# Binder Edits Against a DUF488 Domain-Containing Protein

The target is a DUF488 domain-containing protein from Agathobacter rectalis; the chain shown may be one domain of it. The binder is an 88-residue miniprotein built from three helices.

Target sequence: MALKEIKTGYFAKTKVYSDNGYRPYSISRITPKGCKCGEIKDLAPSWELLKGYKNGMITSGDYTSKYWQMLSSKDVEILLKEKLITLTPEEKGIVLLCYEKNPEDCHRSILASYCNQKFNMKIEEYDLQKDKNINKDEDKDEYEQIELDL

Starting binder, the first current lead: NEEEEEEEDEEDFEEILDELNDSFGEMGPPPEFYFIIEQFLLLFYDIFQAIKEKYKDASREEKKKILKEYAEILAKIFEAEVEEEESQ

Computed backbone of the complex, before any changes:
Amino acid sequence: MALKEIKTGYFAKTKVYSDNGYRPYSISRITPKGCKCGEIKDLAPSWELLKGYKNGMITSGDYTSKYWQMLSSKDVEILLKEKLITLTPEEKGIVLLCYEKNPEDCHRSILASYCNQKFNMKIEEYDLQKDKNINKDEDKDEYEQIELDL
Amino acid sequence: NEEEEEEEDEEDFEEILDELNDSFGEMGPPPEFYFIIEQFLLLFYDIFQAIKEKYKDASREEKKKILKEYAEILAKIFEAEVEEEESQ
Repeated sequence: MALKEIKTGYFAKTKVYSDNGYRPYSISRITPKGCKCGEIKDLAPSWELLKGYKNGMITSGDYTSKYWQMLSSKDVEILLKEKLITLTPEEKGIVLLCYEKNPEDCHRSILASYCNQKFNMKIEEYDLQKDKNINKDEDKDEYEQIELDL
Repeated sequence: NEEEEEEEDEEDFEEILDELNDSFGEMGPPPEFYFIIEQFLLLFYDIFQAIKEKYKDASREEKKKILKEYAEILAKIFEAEVEEEESQ
């Protein structure tokens, strides 16, 4: 089997990834309805875990440990390789998506570290800077985090 | 029994959550606003937990009705937020 890549990224850039040969897959509990991507929901953190972190009930270190523990209970390597074998020869790999622009603000960076350590994979965040010379899209990756007053 | 009731409430939540996510998608927000969608979905989960506690003696149908009413409110607020952000 030809070696295929696994990248991480975020939903707002899904079209960039797919246009550049990476089939997108959501690893979040809920995928935005307008996002044209598949899903690997077994890799999403539970509502309980997300709630604990977002409410400040657990530290980022505790979140990392709990998510890592969740991954160890699943067949993560198989889940990823199942998607890789469905790729066409023209596709370069898959990209695993969540919401946050900065990969260190969400679980996708933890998943990458887990797979790199446990399976000797080379998962890294998609480098949008390298693709600027090939892809002349408008810079749409800037956004503001909005606090809800509810 | 409690375990069966909890499963029923979670089933109703997931159904309404999916409907709310559909409503967000129908509004056609630009992809740059997907992070905002996540914030609303997380808030809806908090609302679900509050309804379970506050109305634990209410029927399944009453809890589901209340949850739907909050989902409709969130959809309206999201639409206004998207319109405001796009106008800037």

All structures and binding effects here are computed from models; none has been tested by experiment.

The target site mixes greasy and charged surfaces. W47 and K51 lie on a target helix, while F11, A12, I30 to C35, Y99, E100 and the stretch from E144 to L150 surround it. In the starting model, binder helices 1 and 2 make most of the contacts. F13, L17 and Y45 meet target W47, Y34 reaches target F11, P32, C35 and Y99, and D22 and D46 pair with target lysines K33 and K51.

## A50K

A50, on binder helix 2, has no steady contact with the target. The edit swaps a small, neutral side chain for a long, positively charged one.

Is the A50K variant a poorer binder than the current lead?

Prediction: No, it is about equivalent, so the lead stays as it is. K50 now lies against target L150, but the pose shifts and binder D22 loses its packing against target K33. The gain and the loss may roughly cancel.

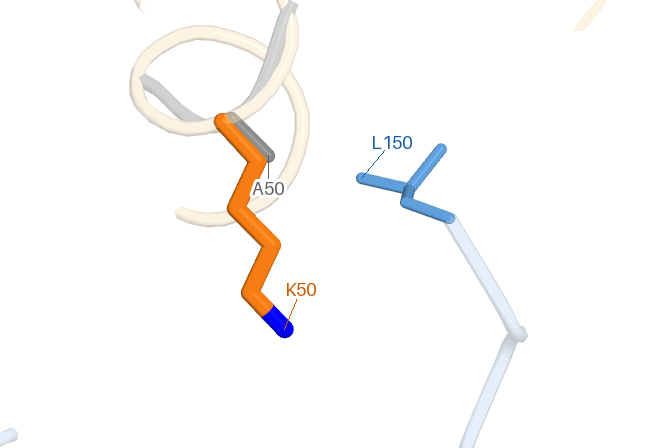
A50K beside target L150, with the old side chain gray, the new one orange, the target blue, and the old binder laid onto the new pose. In every panel, a dashed line is a polar contact in that particular model; a bond that most other predictions lack is treated as absent in the text.

## L43I + E81D

L43, on helix 2, rests on target L148 and L150. E81, on helix 3, touches nothing steadily. Both edits keep the chemical character: greasy stays greasy, acidic stays acidic.

Is the L43I + E81D variant an improvement over the current lead?

Prediction: No, it is roughly on par, and neither edit is kept. I43 loses both leucine contacts, D81 gains none, and the pose shifts. The L43 contacts therefore seem to carry little weight, though the paired edits leave that uncertain.

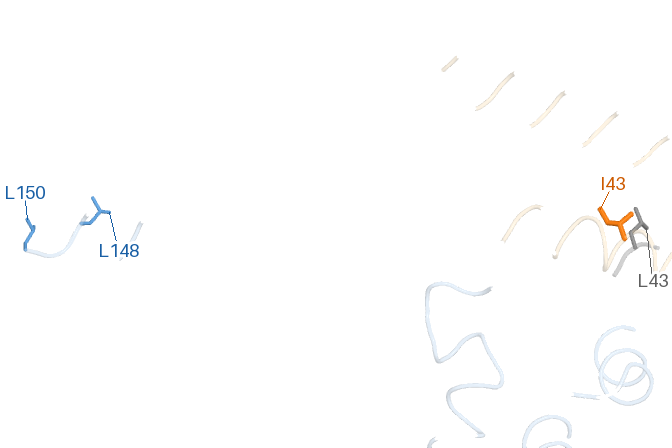
L43I near target L148 and L150.

## E38H

E38, on helix 2, lies against target Y99, with its negative charge uncomfortably near that of target E100. Histidine removes the charge and brings an aromatic ring.

Is the E38H variant worth pursuing for binding?

Prediction: Not on this evidence; binding is about unchanged and the lead stands. H38 still covers Y99 but forms no steady bond to E100. The pose shifts, and binder E32 loses its contact with target K140. Relieving the charge clash brings no visible benefit here.

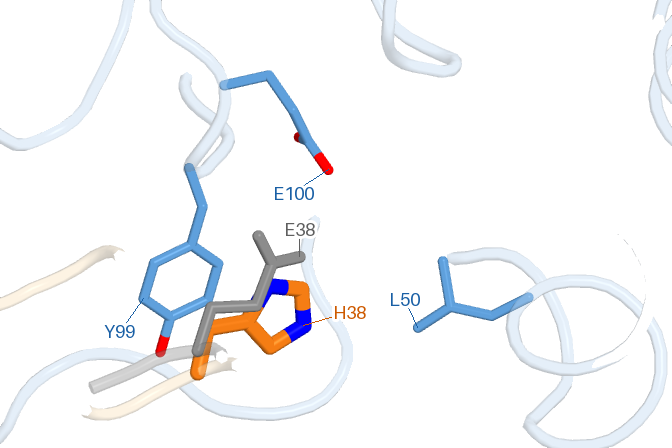
E38H near target L50, Y99 and E100.

## F40S + Y45F

Both positions are on helix 2. F40 covers target L148, and Y45 sits against target W47 and K51. Serine is small and polar; phenylalanine keeps tyrosine's ring but drops its hydroxyl.

Does predicted binding go down after F40S + Y45F?

Prediction: Yes, by a large margin, and both edits are dropped. The model no longer settles on a dependable complex, so new contacts cannot be read. Losing greasy bulk at F40 is a plausible cause, but this pair cannot separate it from the change at Y45.

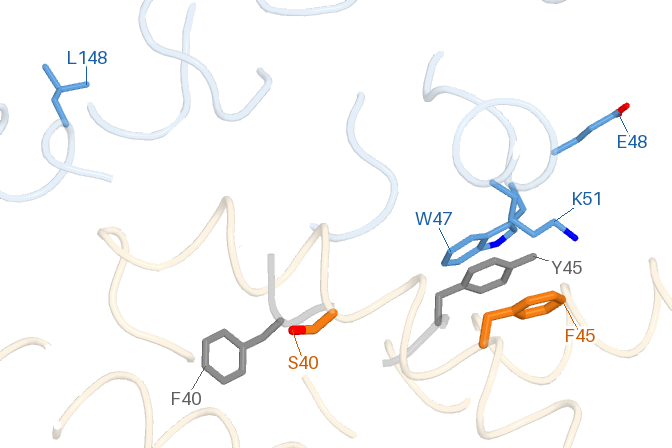
Y45F and F40S near target W47, E48, K51 and L148.

## D46H + E85S

D46, on helix 2, forms a salt bridge with target K51. E85, on helix 3, touches target I146 while sitting close to the like-charged E144.

Would the D46H + E85S variant be preferred over the current lead?

Prediction: No, the current lead binds better and is retained. H46 still touches K51 but without the salt bridge, and S85 has no steady contact. The pose also shifts, with contacts lost at binder D22 and E32. Losing the opposite charge facing K51 may contribute; the two edits are not separated.

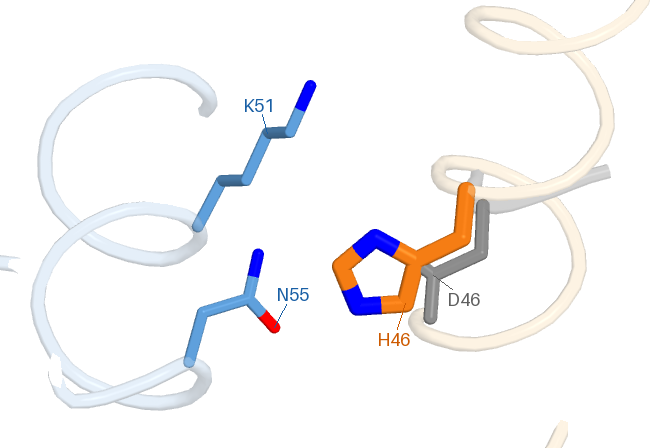
D46H near target K51 and N55.

## P29L

P29 is in the loop before helix 2 and makes no steady contact with the target. Leucine is greasy too, but more flexible.

Is the P29L variant a poorer binder than the current lead?

Prediction: No, it is about equivalent, and the lead does not change. L29 also finds no partner on the target. Binder E32 loses its contact with K140, apparently at little cost. A position facing no target surface has little direct influence to exert.

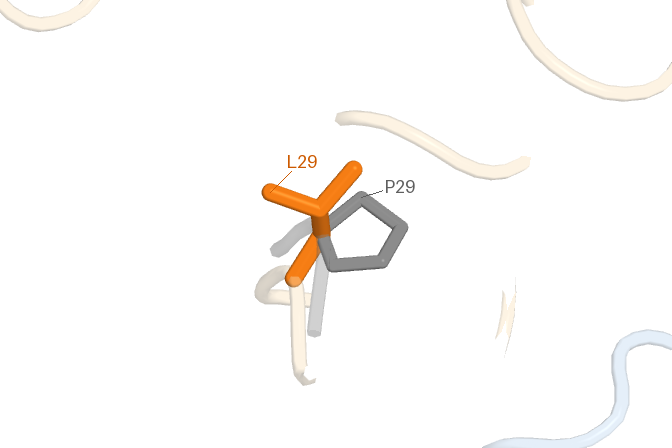
P29L, with no target residue close enough to be drawn.

## P31L

P31, near the start of helix 2, sits against target A12. Leucine offers a longer greasy side chain at the same place.

Is the P31L variant an improvement over the current lead?

Prediction: No, it is a step backward, and P31 stays. L31 keeps only a marginal contact with A12, and E32 again lets go of K140. The compact proline seems to suit this small target residue better than a longer side chain.

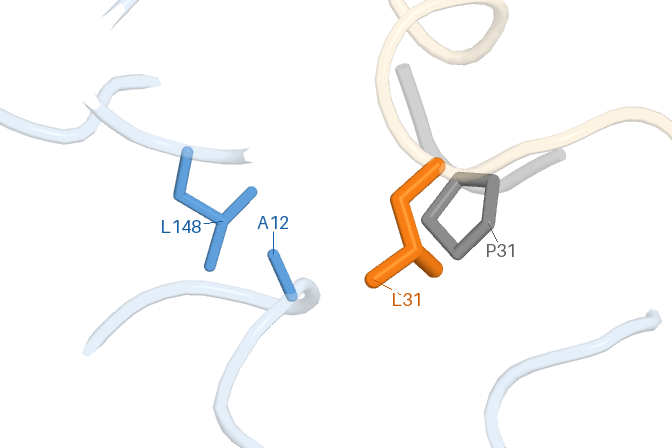
P31L near target A12 and L148, with the old binder laid onto the new pose.

## L17A + L43M

L17, on helix 1, presses on target I30 and W47; L43 rests on L148 and L150. One edit trims a side chain sharply, while the other swaps it for a flexible greasy one.

Is the L17A + L43M variant worth pursuing?

Prediction: Yes, it binds better, and both edits are carried forward in a new lead. Directly, contacts shrink: A17 only grazes I30, and M43 holds nothing steadily. Elsewhere, binder I37 gains Y99 and L41 gains W47. Trimming L17 may let neighbors settle closer, but the pair does not show which edit matters.

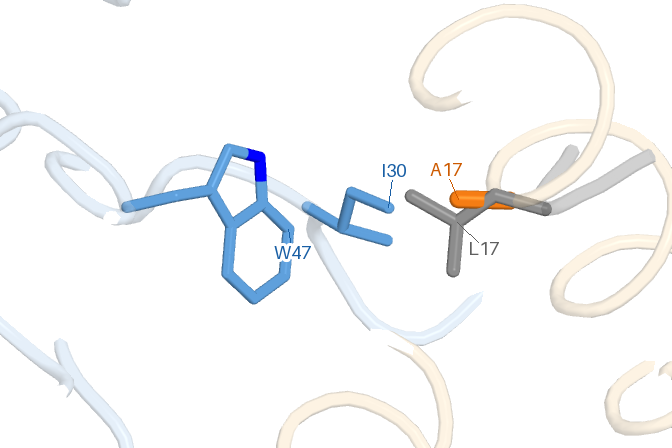
L17A near target I30 and W47.

## Y45D

In this new lead, Y45 still lies against target W47 and K51. Aspartate is smaller and negatively charged, which could in principle attract K51.

Does predicted binding go down after Y45D?

Prediction: Yes, far down, so Y45 is kept. No trustworthy complex emerges from which to read contacts. A possible attraction to K51 evidently does not make up for the lost aromatic surface, which is probably what W47 needs.

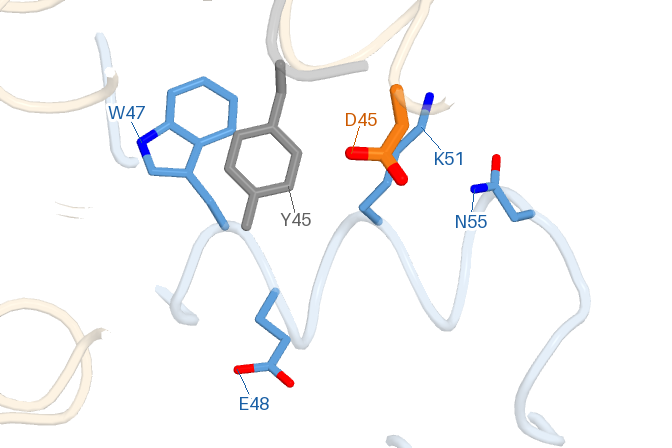
Y45D near target W47, E48, K51 and N55, laid onto the earlier design's pose.

## P31Y

P31 still sits against target A12. Tyrosine is much larger, with an aromatic ring and a hydroxyl.

Would the P31Y variant be preferred over the current lead?

Prediction: No, the current lead binds far better and remains in place. The modeled interface is too uncertain to assign Y31 any contact. As with leucine here, the added size is a likely problem.

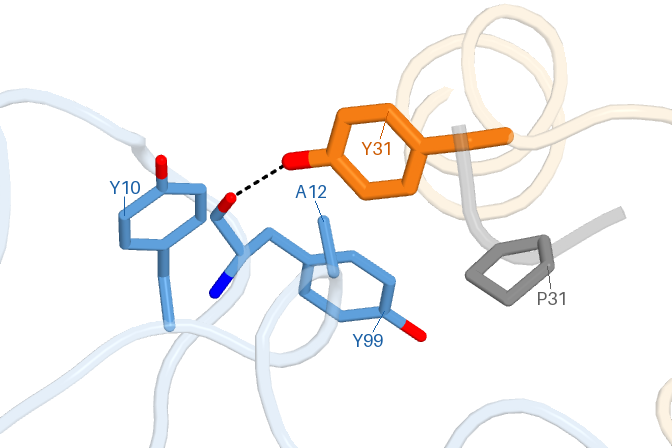
P31Y near target Y10, A12 and Y99.

## F13I

F13, on helix 1, lies against target W47. Isoleucine is also greasy but has no ring.

Is the F13I variant a poorer binder than the current lead?

Prediction: Yes, far poorer, and F13 stays. The complex is not reliably placed. Since greasiness is retained, the loss probably reflects the missing flat aromatic surface against W47.

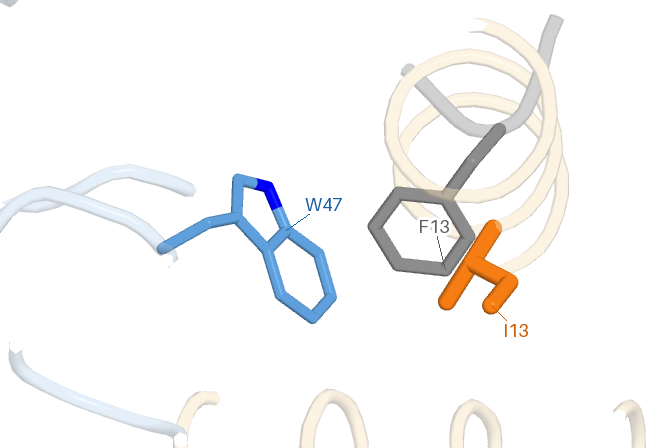
F13I near target W47.

## E38A

E38 again touches target Y99 with its charge close to E100. Alanine removes the charge, as histidine did, but also most of the side chain.

Is the E38A variant an improvement over the current lead?

Prediction: No, it is a large step backward, and E38 remains. No firm binding pose is found. Removing the like charge is clearly not enough; alanine is probably too small to cover Y99.

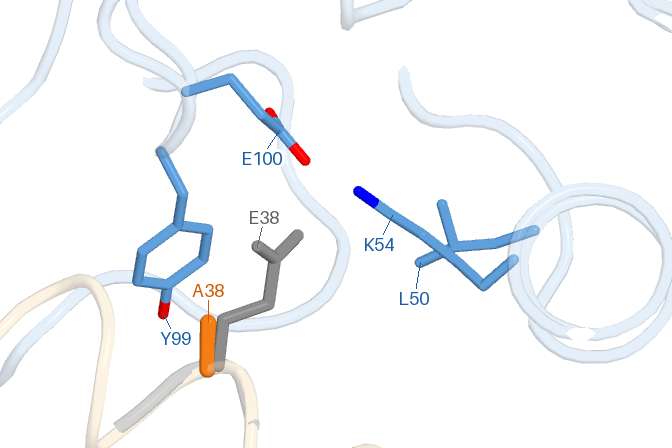
E38A near target L50, K54, Y99 and E100, laid onto the earlier design's pose.

## P31M + L42A

P31 contacts target A12. L42, also on helix 2, lies among target W47, L50, K51 and K54. One edit adds length, and the other removes greasy bulk.

Is the P31M + L42A variant worth pursuing?

Prediction: No, it binds far worse, and neither edit is adopted. The model gives no dependable contacts for either new residue. Losing L42's bulk may hurt, but P31 has already tolerated replacement poorly, so the blame cannot be divided.

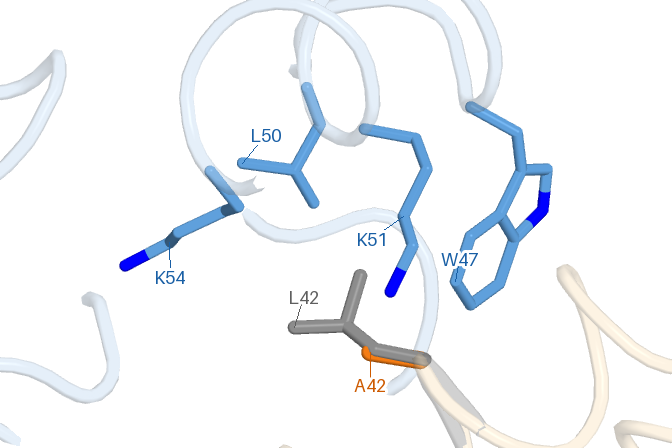
L42A near target W47, L50, K51 and K54, laid onto the earlier design's pose.

## Y34I + Y45W

Y34, on helix 2, touches target F11, P32 and C35, and its side chain hydrogen-bonds to the backbone of G34 and C35. Y45 lies against W47 and K51.

Does predicted binding go down after Y34I + Y45W?

Prediction: Yes, very far down, and both tyrosines stay. The new interface cannot be resolved with confidence. Isoleucine cannot make Y34's side-chain hydrogen bonds, a likely cost, though the larger ring at position 45 may also contribute.

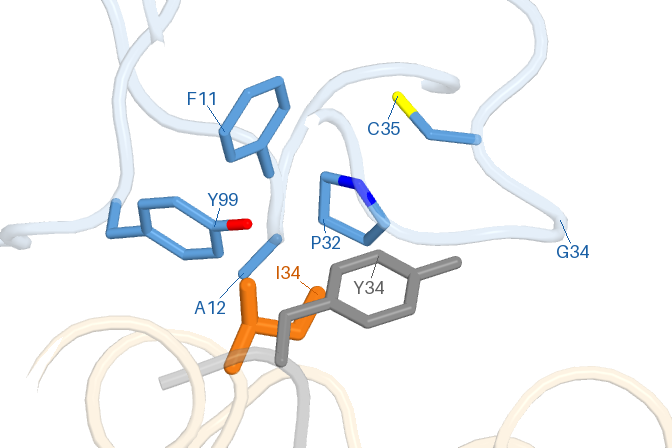
Y34I near target F11, A12, P32, G34, C35 and Y99.

## E38H on the L17A + L43M lead

The histidine edit returns in a changed background. E38 still touches Y99 and sits near the like charge of E100.

Would the E38H variant be preferred over the current lead?

Prediction: Yes, it binds better, and E38H joins L17A and L43M in the new lead. H38 keeps Y99 and now hydrogen-bonds to E100. Binder F35, I36 and F40 gain contacts with Y99, I146 and L148, while L42 loses W47 and D46 loses its packing on K51. The new bond is a plausible reason this edit helps here but not in the starting background.

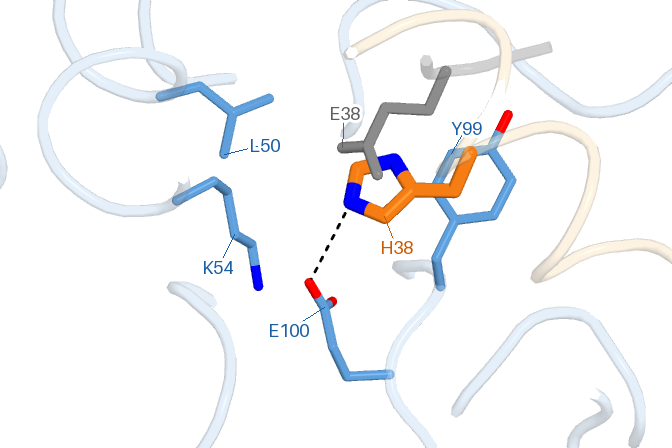
E38H on the L17A + L43M lead, near target L50, K54, Y99 and E100.

## F40A + A80K

F40 lies against target L148. A80, on helix 3, has no steady contact. The first edit removes a ring; the second adds a positive charge.

Is the F40A + A80K variant a poorer binder than the current lead?

Prediction: Yes, far poorer, so the lead is unchanged. A40 scarcely reaches L148, K80 finds no partner, and the pose shifts. Lost greasy surface at F40 is the likelier cause, although A80K is not tested alone.

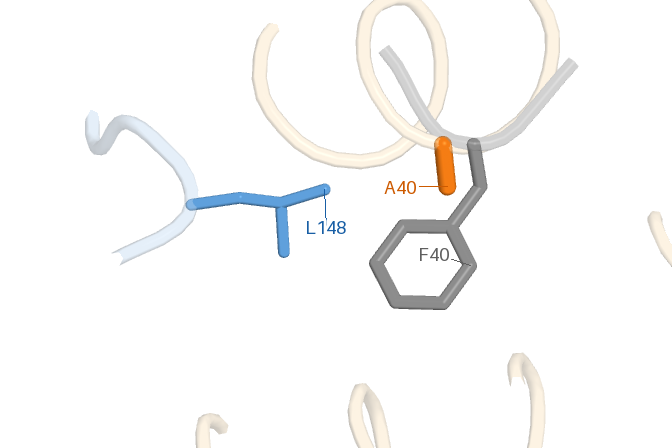
F40A near target L148.

## D18E + E81K

D18, on helix 1, only grazes target I30, and E81 touches nothing steadily. Glutamate keeps D18's charge on a longer side chain, while lysine reverses the charge at position 81.

Is the D18E + E81K variant an improvement over the current lead?

Prediction: Yes, an improvement, and both edits are carried forward. E18 settles against I30 and forms a salt bridge with target K41. K81 makes only slight contact with L148 and D149, and M43 loses L150. The extra reach of E18 probably helps, but the share due to E81K is unknown.

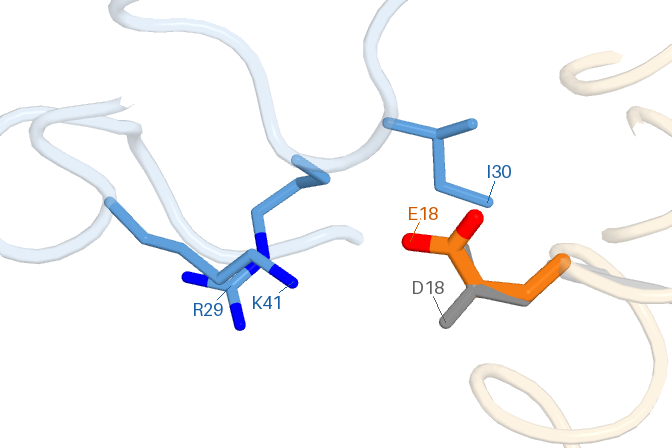
D18E near target R29, I30 and K41.

## The final design

The last lead is the overall best, predicted to bind far better than the start. It carries L17A, D18E, E38H, L43M and E81K.

Final binder: NEEEEEEEDEEDFEEIAEELNDSFGEMGPPPEFYFIIHQFLLMFYDIFQAIKEKYKDASREEKKKILKEYAEILAKIFEAKVEEEESQ

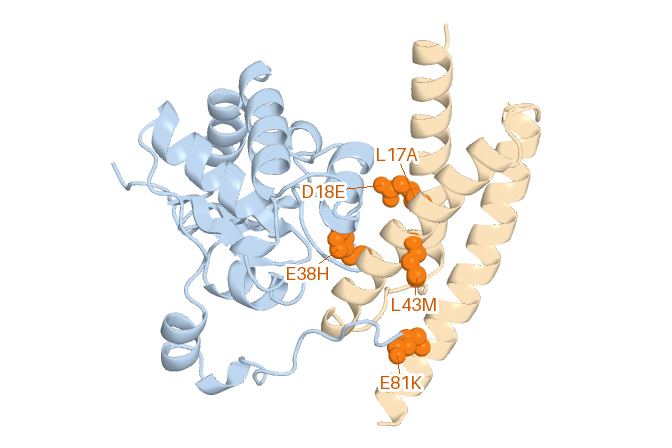
The whole final complex, with the target pale blue, the binder pale orange, and side chains that differ from the start shown as orange spheres.

## What this target wants from a binder

The predictions favor aromatic side chains against target W47. F13 is the clearest case, since isoleucine fails there on its own, and Y45 does not tolerate aspartate. Y34 looks valuable for both its ring and its hydrogen bonding, but it was changed only alongside Y45.

Along the rest of helix 2, the predictions favor greasy bulk at F40, facing L148, and probably at L42, near L50 and K51; both were tested only in pairs. P31 is best left compact beside A12. Position 38 needs enough side chain to cover Y99, and histidine can add a bond to E100, though its benefit depends on the background.

Charge works best when matched to the target: E18 with K41, D22 with K33 and D46 with K51, the last two being less directly tested. Not every contact deserves protection, however. L43 accepts changes, and trimming L17 accompanies a gain. What to avoid is shrinking the side chains that cover W47, Y99 or L148, enlarging P31, and expecting much from edits that face no target surface.